Client: The target is a bacterial phosphotransferase, and the site is a patch of strands and neighbouring loops. The binder is an antibody Fv.

Target sequence: MTPLIDKSEIRTLIPHSGTMCLLDGVVRWDDESIVCITNTHRDANNPLRRDGQLSALHALEYGAQAAAIHGGLRARAAGTTAPPCYLAALRDAHLHVGRLDDLTSALEVRARRLFGGAGNTIYQCAISAGDTPVAEGRVTIMLRP

Starting design: VH: QVQLQESGPGLVKPSETLSLTCTVSGFSLSDDYLHWVRQAPGKGLEWLGVIDYMGSADYNTPFTSRLTISVDTSKNQFSLKLSSVTAADTAVYYCARSDFFFTMHWGQGTLVTVSS VL: EIVLTQSPDFQSVTPKEKVTITCRASQSIGNQLHWYQQKPDQSPKLLIKHASILQSGIPSRFSGSGSGTDFTLTINSLEAEDAATYYCQQLGSKPRTFGQGTKLEIK

Computed backbone of the complex, before any changes:
Amino acid sequence: MTPLIDKSEIRTLIPHSGTMCLLDGVVRWDDESIVCITNTHRDANNPLRRDGQLSALHALEYGAQAAAIHGGLRARAAGTTAPPCYLAALRDAHLHVGRLDDLTSALEVRARRLFGGAGNTIYQCAISAGDTPVAEGRVTIMLRP
Amino acid sequence: QVQLQESGPGLVKPSETLSLTCTVSGFSLSDDYLHWVRQAPGKGLEWLGVIDYMGSADYNTPFTSRLTISVDTSKNQFSLKLSSVTAADTAVYYCARSDFFFTMHWGQGTLVTVSS
Amino acid sequence: EIVLTQSPDFQSVTPKEKVTITCRASQSIGNQLHWYQQKPDQSPKLLIKHASILQSGIPSRFSGSGSGTDFTLTINSLEAEDAATYYCQQLGSKPRTFGQGTKLEIK
């Protein structure tokens, strides 16, 4: 499968570098939402692994990066550049698996914009392995001062 | 509001191919999974398969040789083809989608009778 | 494939009673289990996703619990409108499978 936006382009949209760039591609997006795909949960060198395992708690970091990519794409479509941002808060998290590294399917990482202010944007996120639910939650993305 | 509507012939002859379409209407990001499920009269629910927006499908094991699920994204249509049908394939056929939060939404169903 | 076994197959119940329906999976599925209600001549309706998350618009008398292999759907004060067939569905493995159903009728 060839994504609409590949990993090299994602690297131009978010500040994460090296193995901390967790998403491999954007499959589609519009003004309200984004769908990304990745296999990095299976990488032994994933920087979020502890003791060889990637805890499902990190699924919403994947969601936060999808939200950041979406913010970058929205800014680019408006003729501007998004400021650097970070995950400021996590709300209403539900995990449906214990770990990500043993999921054999690619992760689909979805983010939908709920609210946007000058400094904060709130996204609803949902992560799955194929059609198998993995996690969902709400992330707050804050612009760096 | 997203709506699902199954359509196709209500009567199919044995040994022929059962062909159904599920039409999706409404506004949504196309990140959903579409499932086909059937229910023989008076019986329980039987999962047939699932397809994603890119056309990648997975099938229930007994159907892998007879069942094809496909998508036409330009028409927002999903299709089911089941070949070599017998009376045992008589059922109400449902399409169902898994939305952004993994909530399942079902069509109304369409009865297909396999009879000579 | 994962087999889901529901209990009971059938129950005749009086309004206001507490009703418990069980679903047992042949192997662990974590919390990857949905509960559906189906009335005659209607499509299934999702009641509870992921074992315990009550869906919007579903009365609070419905609840779900369990994880691993043993799951329970509870109706705390049965209403006459709750007469239906109830199904569990697992999402822990492919193929997706349903329990055989539990039919509730009003006495």

Consultant: Structures and outcomes here come from computed predictions, not from measurements. HC and LC mark the binder's heavy and light chains, each numbered sequentially; residues without either label are the target's. Each variant is compared with the template, the best design so far.

Client: What comes of isoleucine in place of HC Ser30, aspartate in place of HC Met54 and tyrosine in place of LC Lys94?

Consultant: Together they are predicted to diminish binding greatly. In the template, HC Ser30 touches Arg28, HC Met54 rests against Met1, and LC Lys94 forms a salt bridge with Asp131. The variant cannot be placed reliably, so the cause stays open.

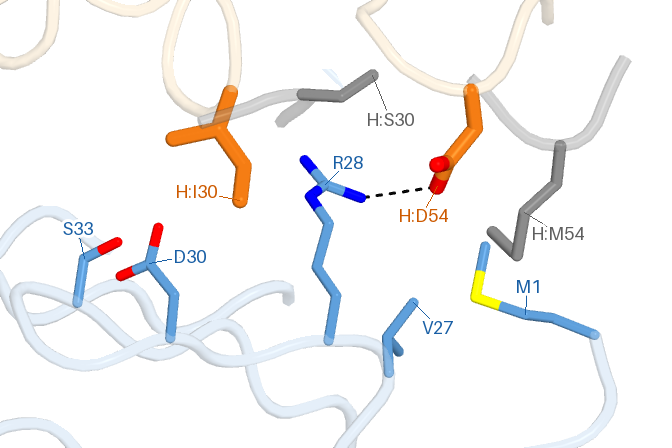
Isoleucine in place of HC Ser30 and aspartate in place of HC Met54 near Met1 and Arg28, with old side chains gray, new ones orange and target residues blue. The close-ups each come from a single predicted structure, whose polar contacts are dashed; only those that persist from model to model count as bonds in the text.

Client: And lysine in place of HC Tyr33, with proline in place of HC Phe102?

Consultant: Predicted binding diminishes sharply, and no dependable structure emerges. HC Tyr33 hydrogen-bonds to Glu108 and the Gly130 backbone, while HC Phe102 lies against Ala126, Ser128 and Pro133. Removing both rings probably strips away much of that fit.

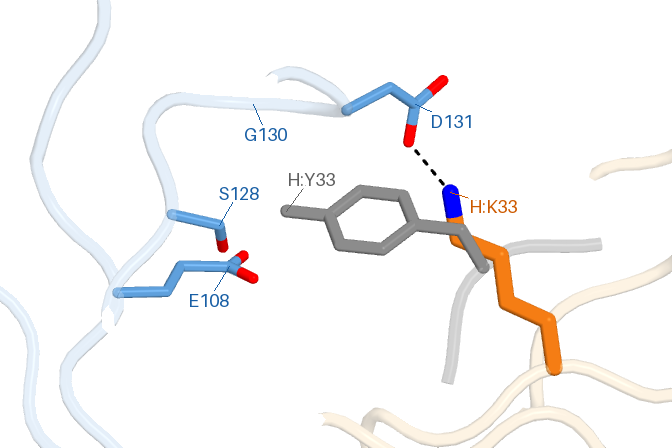
Lysine in place of HC Tyr33, near Glu108, Gly130 and Asp131.

Client: What about asparagine in place of LC His50?

Consultant: This edit is predicted to boost binding and enters the template. Histidine touches His96 and Pro133; asparagine keeps only His96. A smaller polar side chain may sit more comfortably there, though the contacts alone don't explain the gain.

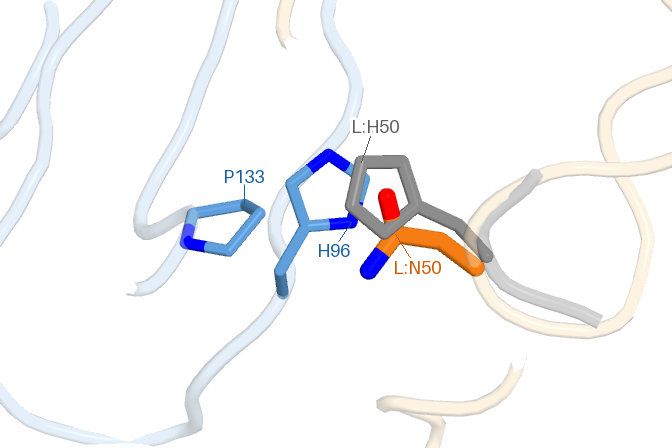
Asparagine in place of LC His50, beside His96 and Pro133.

Client: How about arginine in place of HC Tyr53 and leucine in place of LC Gln32?

Consultant: A boost in binding is predicted, and both carry forward. HC Arg53 gives up tyrosine's hydrogen bond to Glu108 and only grazes Val27. LC Leu32 trades a hydrogen bond to the Pro133 backbone for packing against the His96 and Pro133 rings, which suits a nonpolar side chain. HC Asp31 also gains contact with Arg28, and LC Asn50 a hydrogen bond to His96. Neither edit can be credited alone.

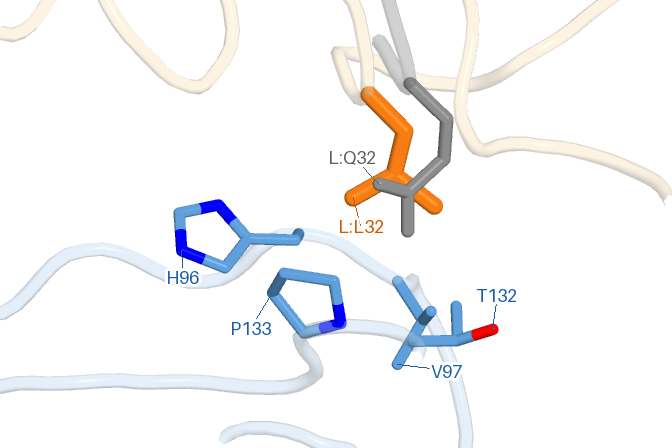
Leucine in place of LC Gln32, near His96 and Pro133.

Client: What happens with glutamine in place of HC Phe101 and tyrosine in place of LC Lys49?

Consultant: They are expected to diminish binding severely. HC Phe101 covers Arg112, Gln124 and Ala126, and the framework residue LC Lys49 pairs with Glu136. Losing the ring or the charge could matter, but the variant's placement is too uncertain to tell.

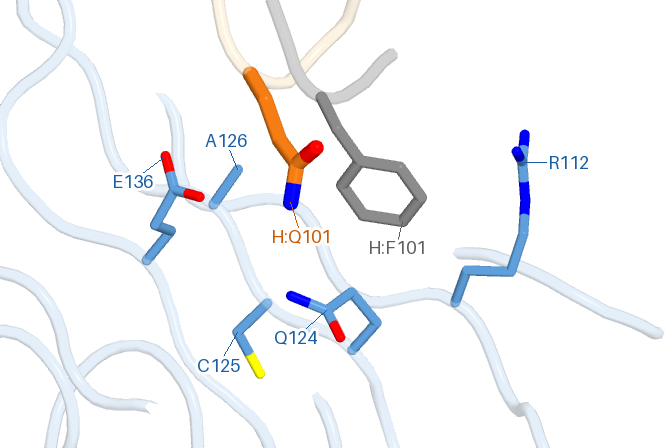
Glutamine in place of HC Phe101, laid onto the template's pose near Arg112, Gln124 and Ala126.

Client: And tryptophan in place of HC Phe100 alone?

Consultant: That is predicted to diminish binding greatly. Both rings contact Ser33, Val35, Arg110, Ala111 and Arg112, but the backbone hydrogen bond to Arg110 disappears. HC Phe102 also loses Arg110, and LC Asn31 loses its bond to Leu95 and its packing against His96. The bulkier ring seems to unseat other parts of the interface.

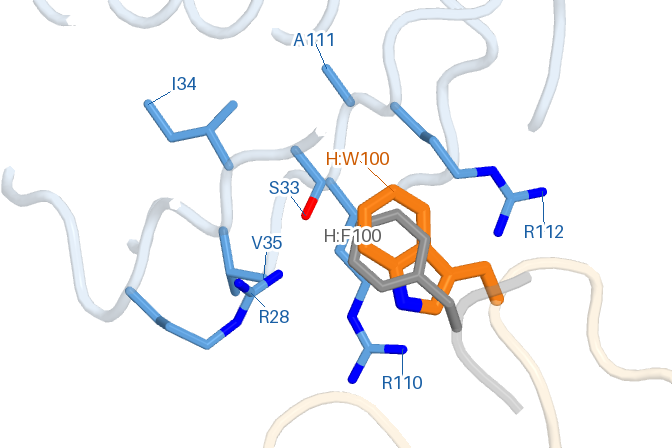
Tryptophan in place of HC Phe100, among Ser33, Val35 and Arg110.

Client: What of serine in place of HC Asp31, serine in place of HC Phe102 and arginine in place of LC Ile53?

Consultant: Modelled binding diminishes steeply, with no trustworthy arrangement of the complex. The edits remove the charge pairing with Arg28, the ring spanning Arg110, Ala126, Ser128 and Asp131, and the nonpolar side chain against His94. Any of these losses could contribute.

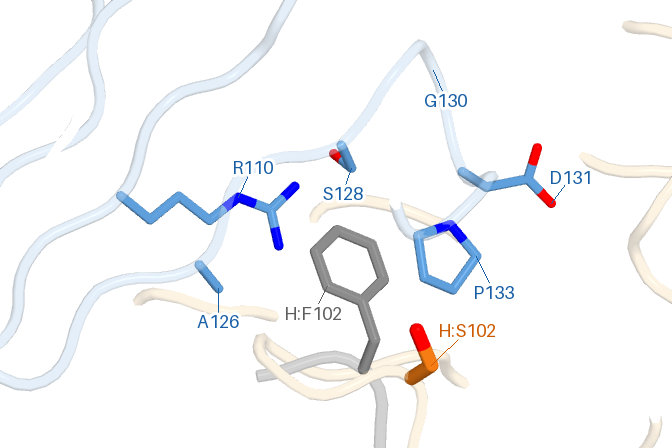
Serine in place of HC Phe102, near Arg110, Ala126 and Ser128.

Client: Suppose we have proline in place of HC Phe102 and histidine in place of LC Asn50?

Consultant: The pair is predicted to diminish binding by a wide margin. LC His50 keeps His96 and adds Glu136 and Pro133, but proline makes no lasting target contact. The binder shifts, and HC Phe100 loses Ser33, Val35 and its bond to Arg110. Proline's constrained backbone may reshape CDR-H3.

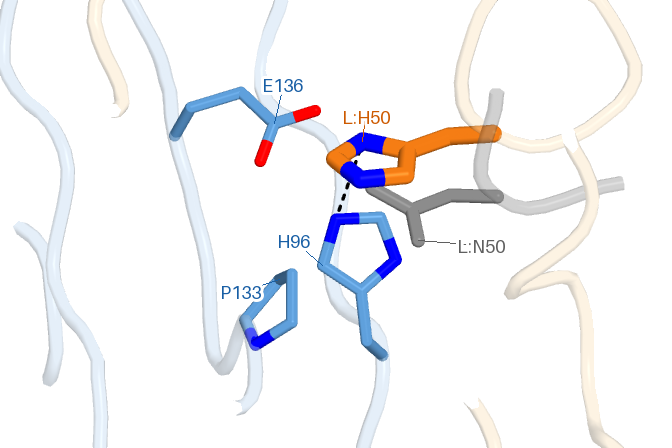
Histidine in place of LC Asn50, near His96, Pro133 and Glu136.

Client: And histidine in place of LC Asn50, with leucine in place of LC Ile53 and tyrosine in place of LC Lys94?

Consultant: Binding is predicted to diminish greatly. Histidine touches His96 and Pro133 without asparagine's hydrogen bond, leucine lets go of His94, and neutral tyrosine merely brushes Asp131, where lysine makes a salt bridge. HC Phe100 also leaves Ser33 and Val35. New hydrogen bonds to Asp131 from HC His35 and LC Arg96 apparently cannot compensate.

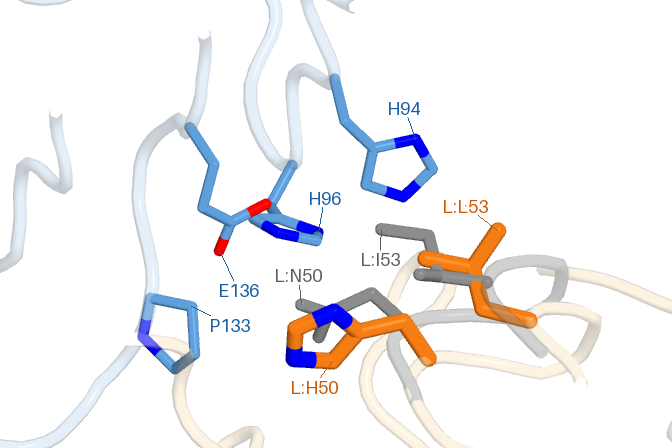
Histidine in place of LC Asn50 and leucine in place of LC Ile53, near His94 and His96.

Client: How does tyrosine in place of HC Phe100 fare with serine in place of LC Asn50?

Consultant: The combination strongly diminishes predicted binding. Tyrosine hydrogen-bonds to Arg28 and Ser33 but loses Val35, Ala111 and the backbone bond to Arg110, so its hydroxyl may draw the ring out of position. The shorter serine scarcely reaches His96, which could also cost something.

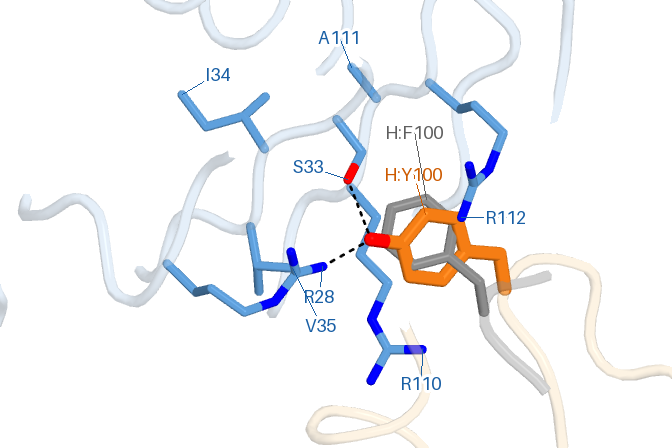
Tyrosine in place of HC Phe100, near Arg28, Ser33 and Arg110.

Client: What about tyrosine in place of HC Asp31 and isoleucine in place of HC Phe101?

Consultant: These are predicted to diminish binding. Tyrosine exchanges the Arg28 salt bridge for a hydrogen bond to Ser33 and packing against Val35 and Arg110, while HC Phe100 loses Ser33 and Val35. Isoleucine retains only Gln124. HC Arg53 also approaches Arg28, a potentially repulsive pairing.

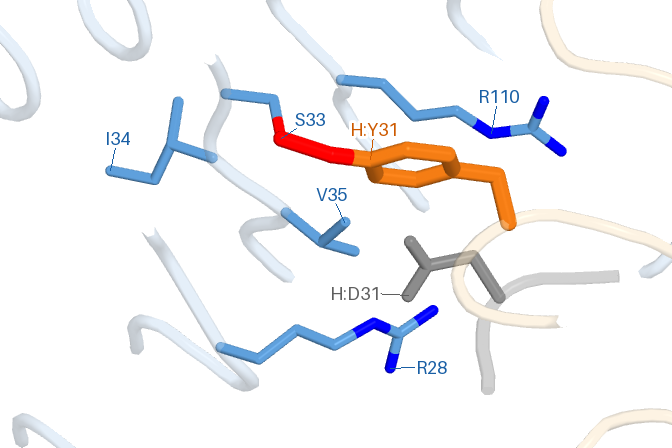
Tyrosine in place of HC Asp31, near Arg28, Ser33 and Val35.

Client: And lysine in place of HC Tyr33, tyrosine in place of HC Arg53 and proline in place of HC Phe102?

Consultant: Expected binding diminishes heavily, and the binder has no reliable position. HC Arg53 has little contact to lose, but the rings lying against Glu108, Gly130, Ala126 and Ser128 are gone. Restoring HC Tyr53 does not rescue the other two edits.

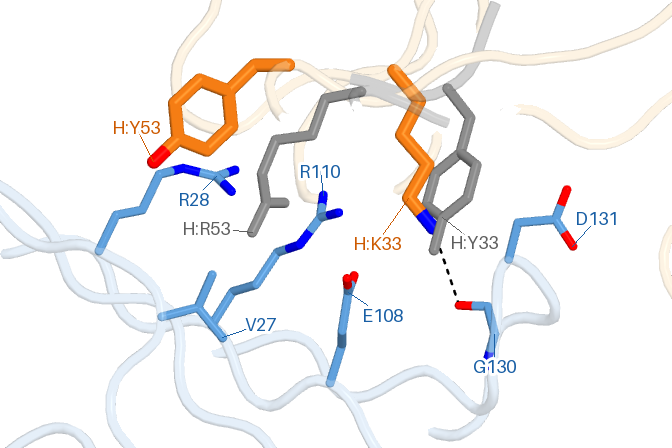
Lysine in place of HC Tyr33 and tyrosine in place of HC Arg53, near Arg28 and Glu108.

Client: What follows from asparagine in place of HC Tyr33, arginine in place of HC Val50 and methionine in place of LC Asn31?

Consultant: This set is predicted to diminish binding greatly. Arginine adds a salt bridge to Asp131, which valine only touches. However, asparagine loses tyrosine's hydrogen bonds to Glu108 and Gly130, and methionine loses those to Leu95 and His96. Like charges also meet, HC Arg53 with Arg28 and HC Asp58 with Asp131. These costs seem to outweigh the new bridge.

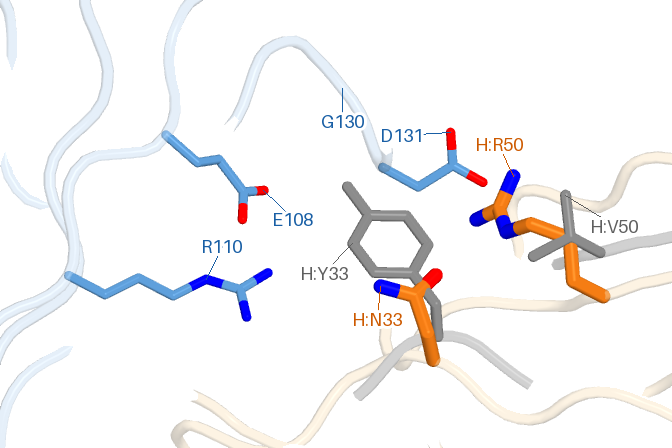
Asparagine in place of HC Tyr33 and arginine in place of HC Val50, near Glu108 and Asp131.

Client: How about isoleucine in place of HC Ser30, glutamate in place of LC Asn31 and glutamine in place of LC Leu32?

Consultant: They are predicted to boost binding, and all join the template. Isoleucine rests against Arg28, which serine only skims. LC Glu31 keeps the His96 contacts and makes a backbone-to-backbone hydrogen bond there, replacing the bond to Leu95. LC Gln32 leaves His96 but regains its bond to the Pro133 backbone. LC Asn50 adds Glu136 and Pro133, and LC Leu91 reaches Pro133. The light chain appears better seated, though the credit belongs to the set.

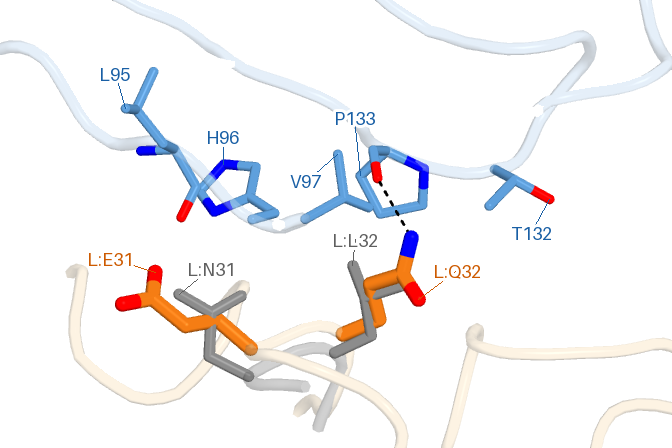
Glutamine in place of LC Leu32 and glutamate in place of LC Asn31, near His96 and Pro133.

Client: What does threonine in place of HC Asp31 do?

Consultant: It sharply diminishes computed binding. Threonine touches Arg110 and keeps the backbone bond to it, but loses the packing and salt bridge with Arg28. HC Phe100 moves from Ser33 and Val35 toward Gln124, Cys125 and Ala126, suggesting that the charge pair helps hold the heavy chain in register.

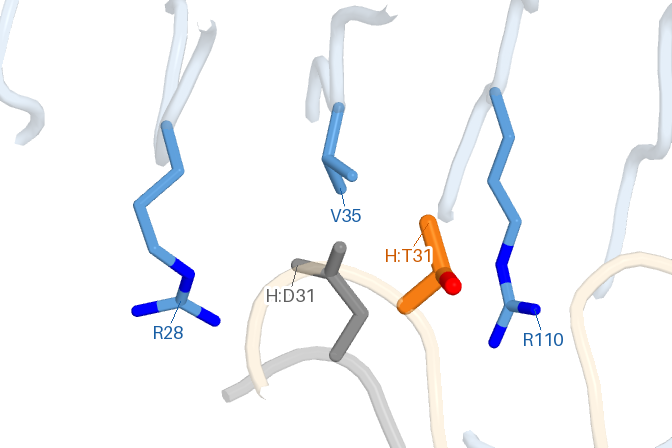
Threonine in place of HC Asp31, near Arg28, Val35 and Arg110.

Client: And methionine in place of HC Asp31?

Consultant: Here too, binding is predicted to diminish greatly. Methionine lies against Ser33, Val35 and Arg110, while HC Phe100 loses Val35 and its bond to Arg110. Every replacement tried for HC Asp31 removes the negative charge facing Arg28, a plausible common cause.

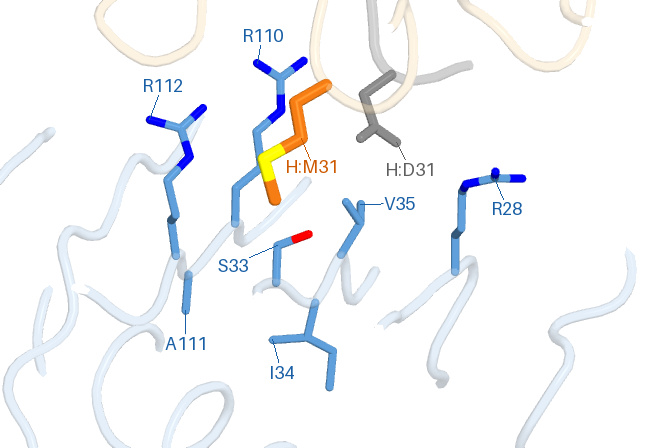
Methionine in place of HC Asp31, near Arg28, Ser33 and Val35.

Client: What about lysine in place of LC Leu91, histidine in place of LC Lys94 and tyrosine in place of LC Arg96?

Consultant: Predicted binding is essentially unchanged, so the template stays. LC Lys91 still touches Pro133. The salt bridges to Asp131 give way to hydrogen bonds from histidine and tyrosine, and tyrosine also packs against Asp131 and keeps the bond to Thr132. This target loop seems to accept hydrogen-bond donors without a charge.

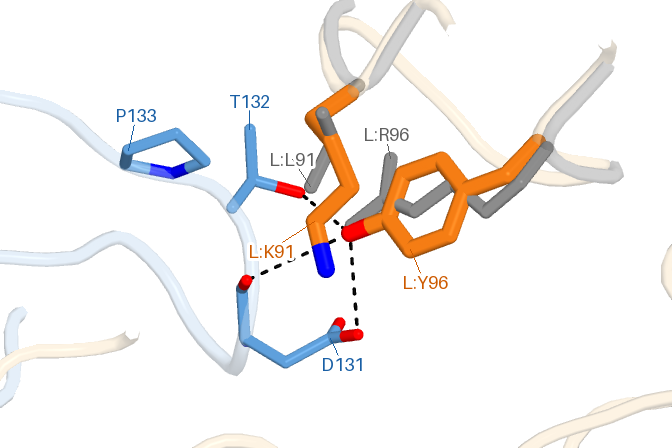
Tyrosine in place of LC Arg96 and lysine in place of LC Leu91, near Asp131, Thr132 and Pro133.

Client: Which design comes out best overall?

Consultant: The one with isoleucine in place of HC Ser30, arginine in place of HC Tyr53, glutamate in place of LC Asn31 and asparagine in place of LC His50. Together these are predicted to boost binding greatly over the start, with a confidently modelled interface.

Its sequence: VH: QVQLQESGPGLVKPSETLSLTCTVSGFSLIDDYLHWVRQAPGKGLEWLGVIDRMGSADYNTPFTSRLTISVDTSKNQFSLKLSSVTAADTAVYYCARSDFFFTMHWGQGTLVTVSS VL: EIVLTQSPDFQSVTPKEKVTITCRASQSIGEQLHWYQQKPDQSPKLLIKNASILQSGIPSRFSGSGSGTDFTLTINSLEAEDAATYYCQQLGSKPRTFGQGTKLEIK

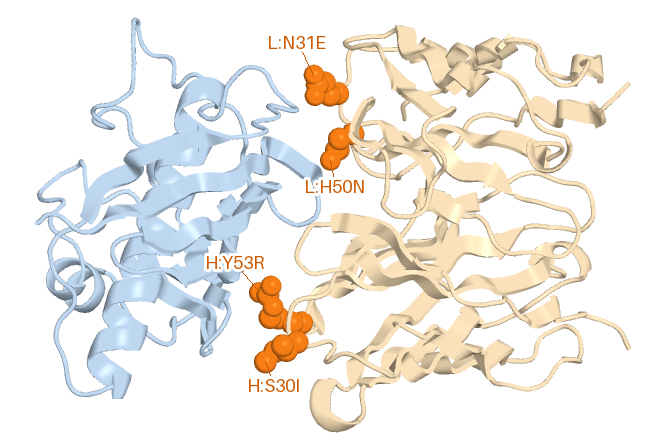
The whole final complex, with the target pale blue, the binder pale orange and side chains that differ from the start as orange spheres.

Client: So what does this target want from a binder?

Consultant: On the heavy chain, the predictions favor aromatic rings across the target's strands: HC Phe100 against Val35 and Arg110, HC Phe101 against Arg112 and Gln124, and HC Phe102 against Ala126 and Ser128. They also favor acidic HC Asp31 facing Arg28, and HC Tyr33 linking Glu108 and Gly130. Single edits support HC Asp31 and HC Phe100; the others rest on combined edits.

On the light chain, they favor compact, polar LC Asn50 beside His96. In the best model, LC Glu31 and LC Gln32 hydrogen-bond to His96 and Pro133, nonpolar LC Ile53 covers His94, and LC Lys49 pairs with Glu136. LC positions 94 and 96 appear to suit hydrogen-bond donors for Asp131, charged or not.

The predictions argue against enlarging HC Phe100, neutralizing HC Asp31, or swapping the rings at HC positions 33, 101 and 102 for nonaromatic side chains.